Our target was a DUF3168 domain-containing protein from the Heliobacteriaceae, or possibly one domain of it.

Its sequence: MSITELIAVLKQTAPFTYFANTFPPLAGDCAAVQLTGGGEASLKANISRPALQILIRASDPAVAEKKATDLHQALHGKRNFDVGTTHVIFCAAAQSGPLFLGLDENNRSVYSLNFTLITEEA

The starting minibinder, 67 residues long: MSLRERFAALARELRRRAARVEVSPEVQQVLNNLGWVERIPFSEEALRNFYARMQRAVRELREAERS

The two are predicted to dock like this:
């Protein structure tokens, strides 16, 4: 699956502004999304265990916390959905809830969400 | 030595030690976020708080190597 296809699914799950891999300096309230290596690939079953990371940034602390909490609850335990041609068997949070990383240099609140996916390619 | 220089040095040690063993969930949480904390212009207070989490993680890894 591509990060662009994943962002499309995230927008349907929780409307917000999503960017791949980094925060643009001039963007307002937004999220940054990253797929990283998180597990061993299986060559025989085309099954992978990628790590999904979502960081939420917002200037209103209540907005940041609510968006992070809502997105965590929507994704944790989600199963049997498609991202492009990739089938996601299961999505599990790596943390019990969103992790507050602190304020950036412009006093915006930043939360981290971390998930492990179990994926199957067609 | 500045906070950012101490951060960079500790990040290198953390990654080096963590590559050698299975890490606890708490250390893994620090590792999962380390790259973002390096790239986002966080406030000095946020960097200090994360640096403290890194120190605890490295201490845990040092103790695990002695066992």
């Amino acid at each position: 699956m591509s990060i662009t296809e994943l962002i499309a699914v995230l927008k349907q799950t929780a409307p917000f502004t999503y960017f791949a891999n980094t925060f643009p300096p001039l963007a307002g309230d937004c999220a940054a999304v990253q797929l990283t290596g998180g597990g061993e690939a299986s060559l025989k079953a085309n099954i992978s265990r990628p790590a999904l990371q979502i960081l939420i940034r917002a200037s209103d602390p209540a907005v940041a916390e609510k968006k992070a909490t809502d997105l965590h609850q929507a994704l944790h335990g989600k199963r049997n959905f498609d991202v492009g041609t990739t089938h996601v068997i299961f999505c599990a949070a790596a943390q019990s809830g969103p992790l507050f990383l602190g304020l950036d240099e412009n006093n915006r609140s930043v939360y981290s969400l971390n998930f492990t996916l179990i994926t199957e390619e067609a | 030595m500045s906070l950012r220089e101490r951060f960079a040095a500790l990040a290198r040690e953390l990654r080096r030690r963590a590559a050698r063993v299975e890490v606890s969930p708490e250390v893994q949480q620090v590792l999962n976020n380390l790259g973002w904390v390096e790239r986002i212009p966080f406030s000095e207070e946020a960097l200090r708080n994360f640096y403290a989490r890194m120190q605890r993680a490295v201490r845990e890894l040092r103790e695990a190597e002695r066992s």

The site was mostly beta strand. It offered the hydrophobic Leu55, Leu99, Leu101, Leu103 and Val110 alongside the polar Gln34, Gln53, Ser112 and Asn114, with loops supplying Phe23, Gln95 and Glu105. The binder met it with helix 2, helix 3 and the loop between them.

All the structures and effects on binding here were computed, and none was measured. Each round mutated the best binder so far, which we'll call the parent.

## Round 1

If Asn32 to Leu, Asn33 to Gln and Ile40 to Leu were introduced together, binding was predicted to weaken sharply. In helix 2, Leu32 lost the backbone hydrogen bond to the target's Gln53. The longer Gln33 still bonded to the target's Ser112 but no longer lay against Leu101. In the loop, Leu40 stayed on the target's Phe23, while the binder's Phe42 slipped off the target's Gly102 and Leu103.

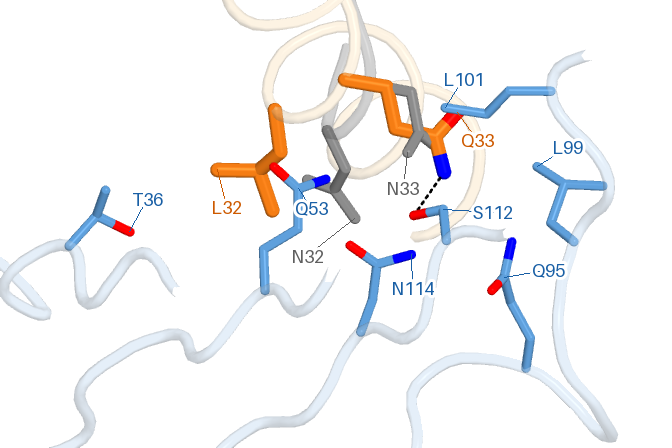
Asn33 to Gln and Asn32 to Leu near the target's Gln53, Leu101 and Ser112, with old side chains gray, new ones orange and target residues blue. Only one of the repeated predictions is pictured each time, with dashes for its possible hydrogen bonds; a bond that most other predictions lack is treated as absent in the text.

## Round 2

With Gln29 to Glu, Phe42 to Tyr and Ser43 to Glu, the predicted grip loosened drastically. The binder could not be placed reliably, so we had no new contacts to read. The parent's Phe42 had rested on the target's Leu101, Gly102, Leu103 and Val110, a greasy patch that may not welcome a hydroxyl.

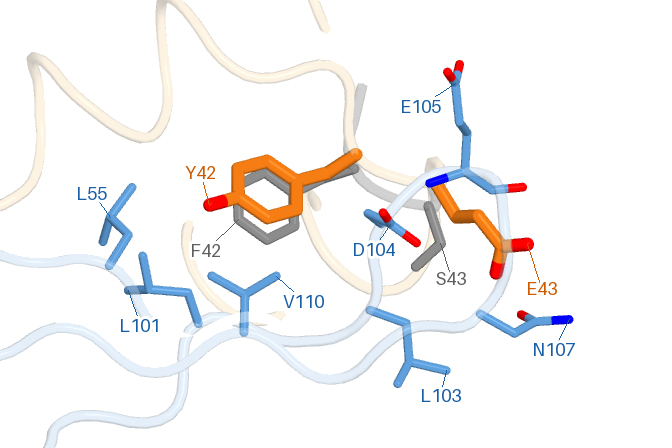
Phe42 to Tyr and Ser43 to Glu near the target's Leu101, Leu103, Asp104 and Glu105.

## Round 3

In the presence of Phe42 to Trp, Ser43 to Asp and Phe50 to Tyr, modelled binding appeared greatly diminished. Yet Trp42 covered the same patch, Asp43 kept the main-chain bond to the target's Leu103, and Tyr50 only grazed the target's Leu101, as before. Ser43's additional bond to the Leu103 backbone was gone, but the contacts hardly explained so large a drop.

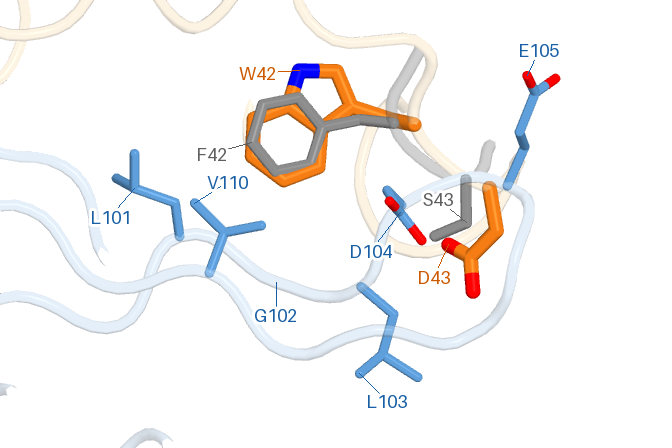
Phe42 to Trp and Ser43 to Asp beside the target's Leu101 through Glu105.

## Round 4

When introduced into helix 3, Ala46 to Ser and Phe50 to Leu improved predicted binding. Ser46 stayed against the target's Gly102, and its hydroxyl offered something alanine could not, a hydrogen bond to the backbone of Leu103. Leu50 settled onto the target's Leu101, which phenylalanine had only brushed. The binder's Trp36 also gained a bond to the target's Gln34. Either mutation could have helped, and both went into the new parent.

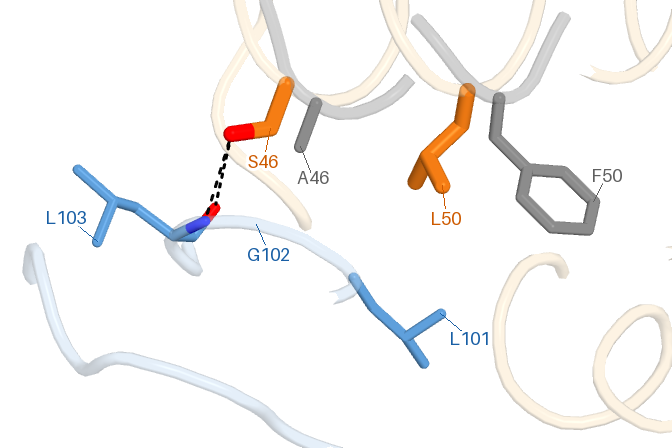
Ala46 to Ser and Phe50 to Leu beside the target's Leu101, Gly102 and Leu103.

## Round 5

When we put in Asn32 to Gln and Asn33 to Trp, computed affinity fell steeply. Gln32 added contacts with the target's Gln95 and Asn114. Trp33 lay on the target's Leu99 and Leu101 but gave up asparagine's bonds to Ser112 and Asn114. Its bulk may also have disturbed the binder's Trp36, one turn along, which lost its bonds to the target's Gln34 and Gln53.

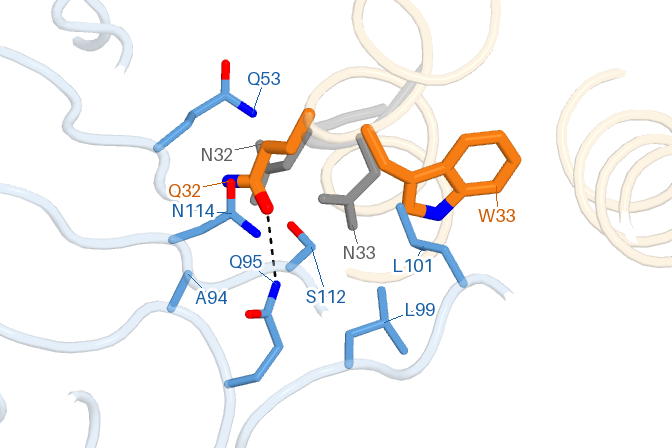
Asn33 to Trp and Asn32 to Gln near the target's Gln53, Gln95, Leu101 and Asn114.

## Round 6

The variant with Ile40 to Leu, Pro41 to Ala and Leu50 to Val showed far poorer predicted binding. No dependable pose emerged. In the parent, these residues had touched the target's Phe23, Glu105 and Leu101, respectively. A floppier loop or a shorter reach from helix 3 could have been responsible.

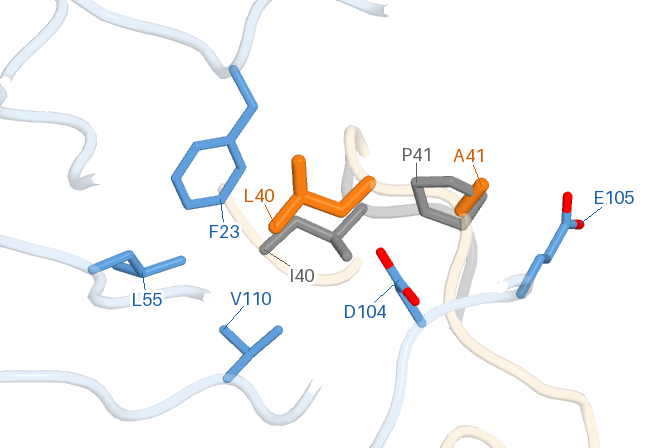
Ile40 to Leu and Pro41 to Ala near the target's Phe23, Leu55 and Glu105.

## Round 7

If Asn32 to Leu, Pro41 to Lys and Ser43 to Thr were introduced, binding was expected to improve. This time Leu32 kept the backbone bond to the target's Gln53, and it leaned on Asn114. Lys41 preserved the main-chain bond to the target's Glu105; their charges were complementary, though no salt bridge appeared. Thr43, with its extra methyl, kept the main-chain bond to the target's Leu103 and traded serine's additional bond for packing.

The binder's Val37 and Arg39 also engaged the target's Leu101 and Gln34, respectively. All three mutations were carried forward. Notice that Leu32 had also been in round 1: a combination's fate says little about any one member.

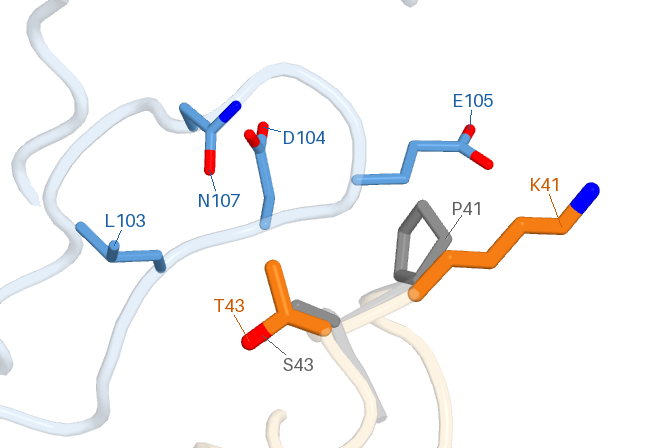
Ser43 to Thr and Pro41 to Lys beside the target's Leu103, Asp104 and Glu105.

## Round 8

With Lys41 to Glu and Ser46 to Pro, the modelled grip loosened severely. The binder found no convincing placement. Proline removed the hydroxyl that had suited the target's Leu103 backbone, while Glu41 risked repulsion from the target's Glu105.

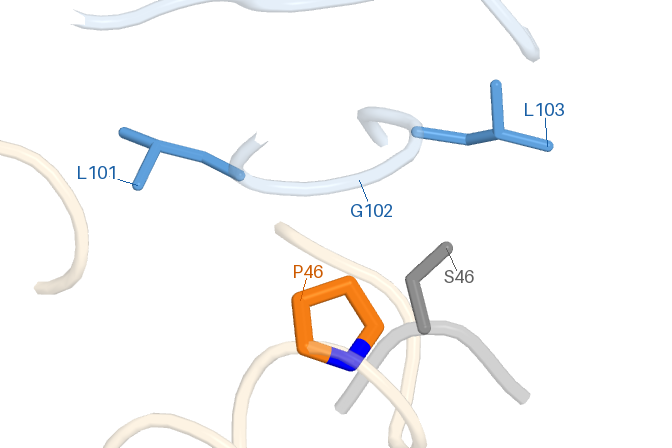
Ser46 to Pro beside the target's Leu101, Gly102 and Leu103.

## Round 9

In the presence of Trp36 to Phe, Thr43 to Ser and Ser46 to Thr, predicted binding appeared much diminished. Trp36 had spread across the target's Asn21, Thr22, Phe23, Ala32 and Leu55 and bonded to Gln34 and Gln53. Phenylalanine, smaller and without a ring nitrogen, lost those bonds and shifted toward the target's Leu101 and Ser112, a plausible cause. Thr46 kept serine's contacts, but Ser43 no longer nestled against the target's Leu103.

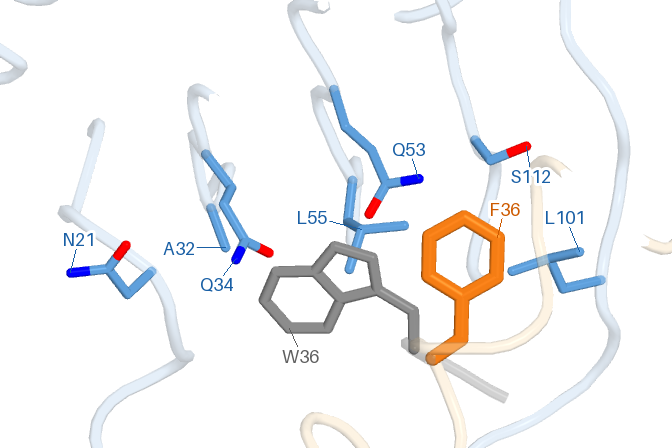
Trp36 to Phe among the target's Asn21, Gln34, Gln53 and Leu55.

## Round 10

When introduced into the parent, Phe42 to Leu and Leu50 to Met badly impaired computed binding. Met50 still reached the target's Leu101, but Leu42 only skimmed the patch that phenylalanine had covered. The binder's Trp36 lost contacts too. Hydrophobicity alone seemed insufficient at position 42.

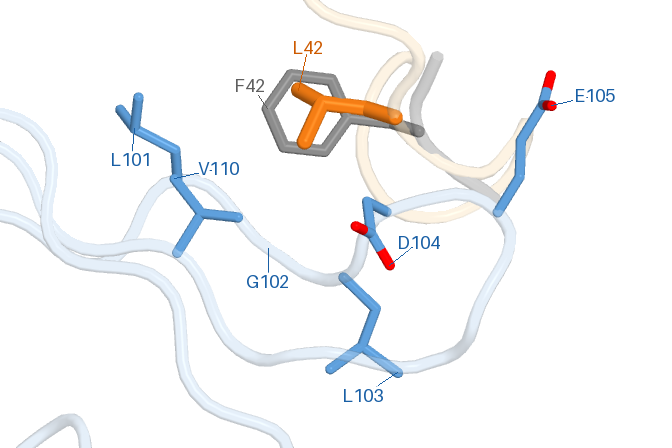
Phe42 to Leu over the target's Leu101, Gly102, Leu103 and Val110.

## Round 11

When we put in Ile40 to Ser, Lys41 to Arg and Phe42 to Tyr, predicted affinity plunged. No trustworthy pose remained. Arginine conserved the charge, so suspicion fell more on the other two, which made hydrophobic contact points more polar, at the target's Phe23 and around its Leu103.

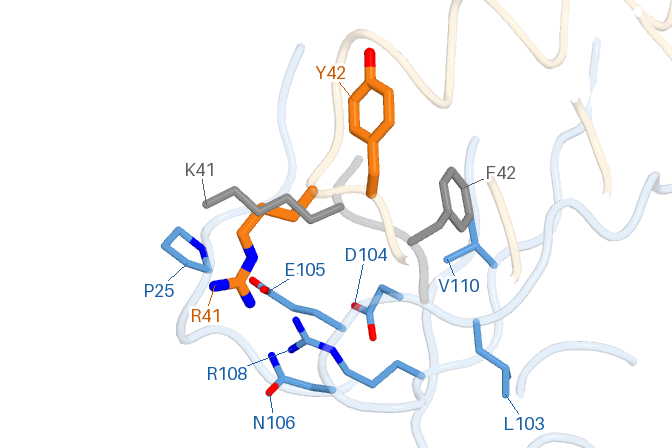
Phe42 to Tyr and Lys41 to Arg near the target's Leu103, Glu105 and Val110, with the variant laid onto the parent's pose.

## Round 12

The variant with Ser46 to Ala, Asn49 to Asp and Leu50 to Phe showed much poorer modelled binding. Its placement was uncertain. It undid round 4 and added a charge at a position with no steady target contact. Since the starting binder had docked with Ala46 and Phe50, those reversions alone may not explain the result.

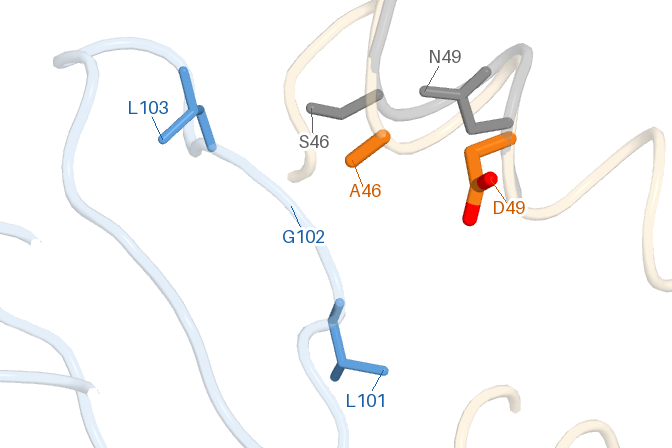
Ser46 to Ala and Asn49 to Asp near the target's Leu101, Gly102 and Leu103, with the variant laid onto the parent's pose.

## Round 13

If Leu32 to Thr and Phe42 to Asn were introduced, binding was predicted to weaken greatly. The small, polar Asn42 scarcely met the hydrophobic patch, and Thr32 touched the target's Gln53 without the backbone bond. The binder shifted, its Gln29 leaving the target's Gln95 and Leu99 for Ala51 and Leu52, as though an anchor had come loose.

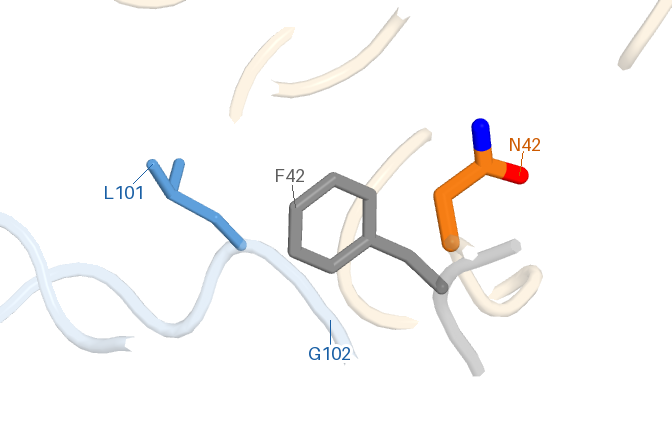
Phe42 to Asn near the target's Leu101 and Gly102, with the parent laid onto the new pose.

## Round 14

With Asn33 to Gln and Phe42 to Gln, the computed grip loosened dramatically. Asn33 had bonded to the target's Gln95, Ser112 and Asn114. Glutamine, just one methylene longer, kept none of those bonds here. Gln42 merely brushed the target's Leu101, and the pose moved again.

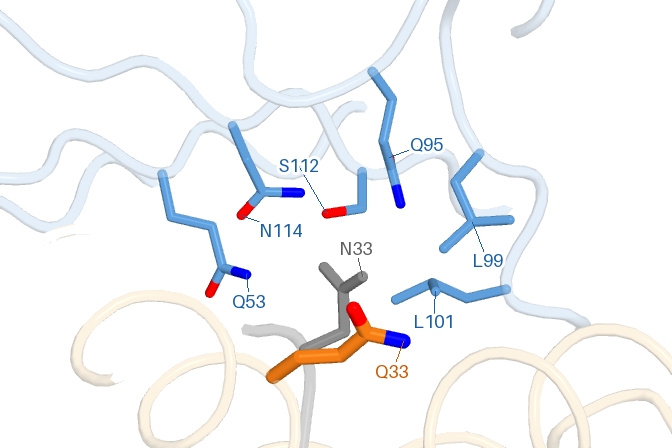
Asn33 to Gln near the target's Gln95, Leu101, Ser112 and Asn114.

## Round 15

In the presence of Val37 to Ile and Arg39 to Gln, both in helix 2, predicted binding appeared diminished. Although larger, Ile37 made less contact with the target's Leu101, and the shorter Gln39 lost arginine's bond to the target's Gln34. The binder's Trp36 also left the target's Asn21, Thr22 and Phe23, suggesting that its neighbours helped position it.

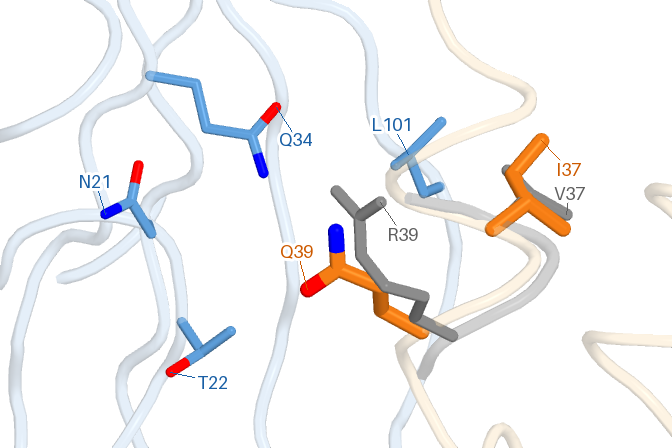
Arg39 to Gln and Val37 to Ile near the target's Asn21, Thr22, Gln34 and Leu101.

## Round 16

When introduced together, Gln29 to Arg, Lys41 to Thr and Arg53 to Lys impaired modelled binding. Thr41 retained the contacts with the target's Glu105. Arg29 kept the target's Gln95 but lost Leu99. In helix 3, Lys53, with less reach than arginine, lost the bond to the target's Phe100 backbone. The binder's Trp36 again shed contacts.

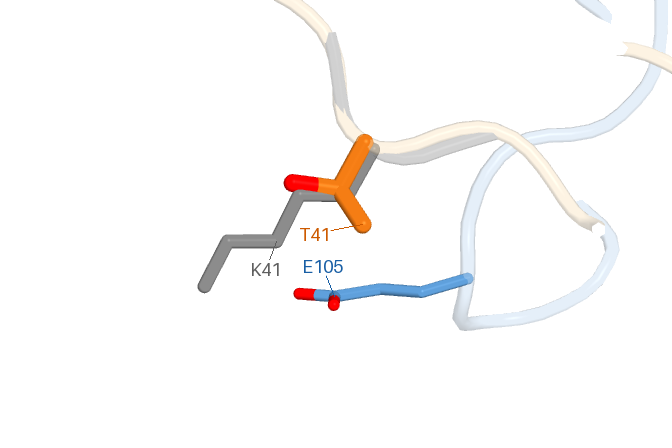
Lys41 to Thr beside the target's Glu105.

## Round 17

When we put in Gln29 to Asp and Lys41 to Asn, predicted affinity fell. Asp29 actually gained a bond to the target's Gln95, and Asn41 kept the contacts with Glu105. But the binder's Asn33 exchanged its bonds to the target's Gln95 and Asn114 for one to Gln53, so Asp29 may have competed with it. The binder's Val37 also left the target's Leu101.

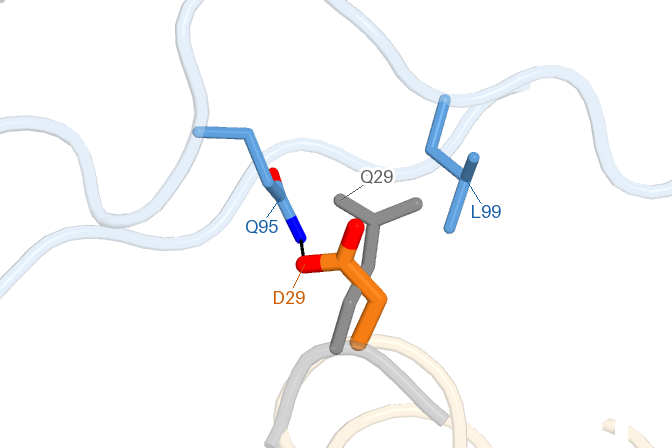
Gln29 to Asp beside the target's Gln95 and Leu99.

## Round 18

The variant with Asn33 to Ser and Phe42 to Asn showed far poorer computed binding. It could not be docked with any certainty. Serine was probably too short to span asparagine's partners, and Asn42 offered little to a hydrophobic patch.

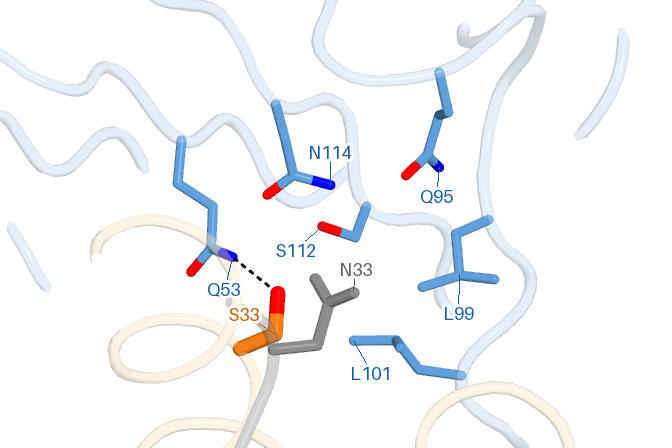
Asn33 to Ser near the target's Gln95, Leu101, Ser112 and Asn114.

## What the target wanted

The best design was the one from round 7, with a confidently predicted interface. It differed from the start by Leu32, Lys41, Thr43, Ser46 and Leu50.

Its sequence: MSLRERFAALARELRRRAARVEVSPEVQQVLLNLGWVERIKFTEESLRNLYARMQRAVRELREAERS

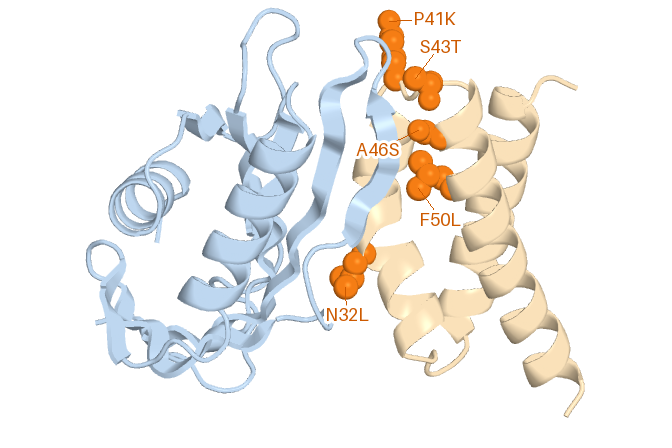
The whole final complex, with the target pale blue, the binder pale orange and the side chains changed from the start as orange spheres.

Because mutations always came in groups, these lessons are inferences. The predictions favored three binder anchors: Phe42 on the patch from the target's Leu101 to Leu103 and Val110; Trp36, large and able to hydrogen bond, at the target's Gln34 and Gln53; and Asn33, a short amide among the target's Gln95, Ser112 and Asn114.

Around these, they favored aliphatic side chains, with Val37 and Leu50 on the target's Leu101, Ile40 on Phe23 and Leu32 on Asn114. They favored main-chain bonds from Lys41 and Thr43 to the target's Glu105 and Leu103, and a small hydroxyl side chain at position 46. They also favored keeping the binder's Gln29, Arg39 and Arg53, which reached the target's Leu99, Gln34 and Phe100 backbone, respectively.

What they disfavored was replacing any anchor, even with a close relative, or adding acidic residues near this site. Every variant that did either was predicted to bind less well than its parent.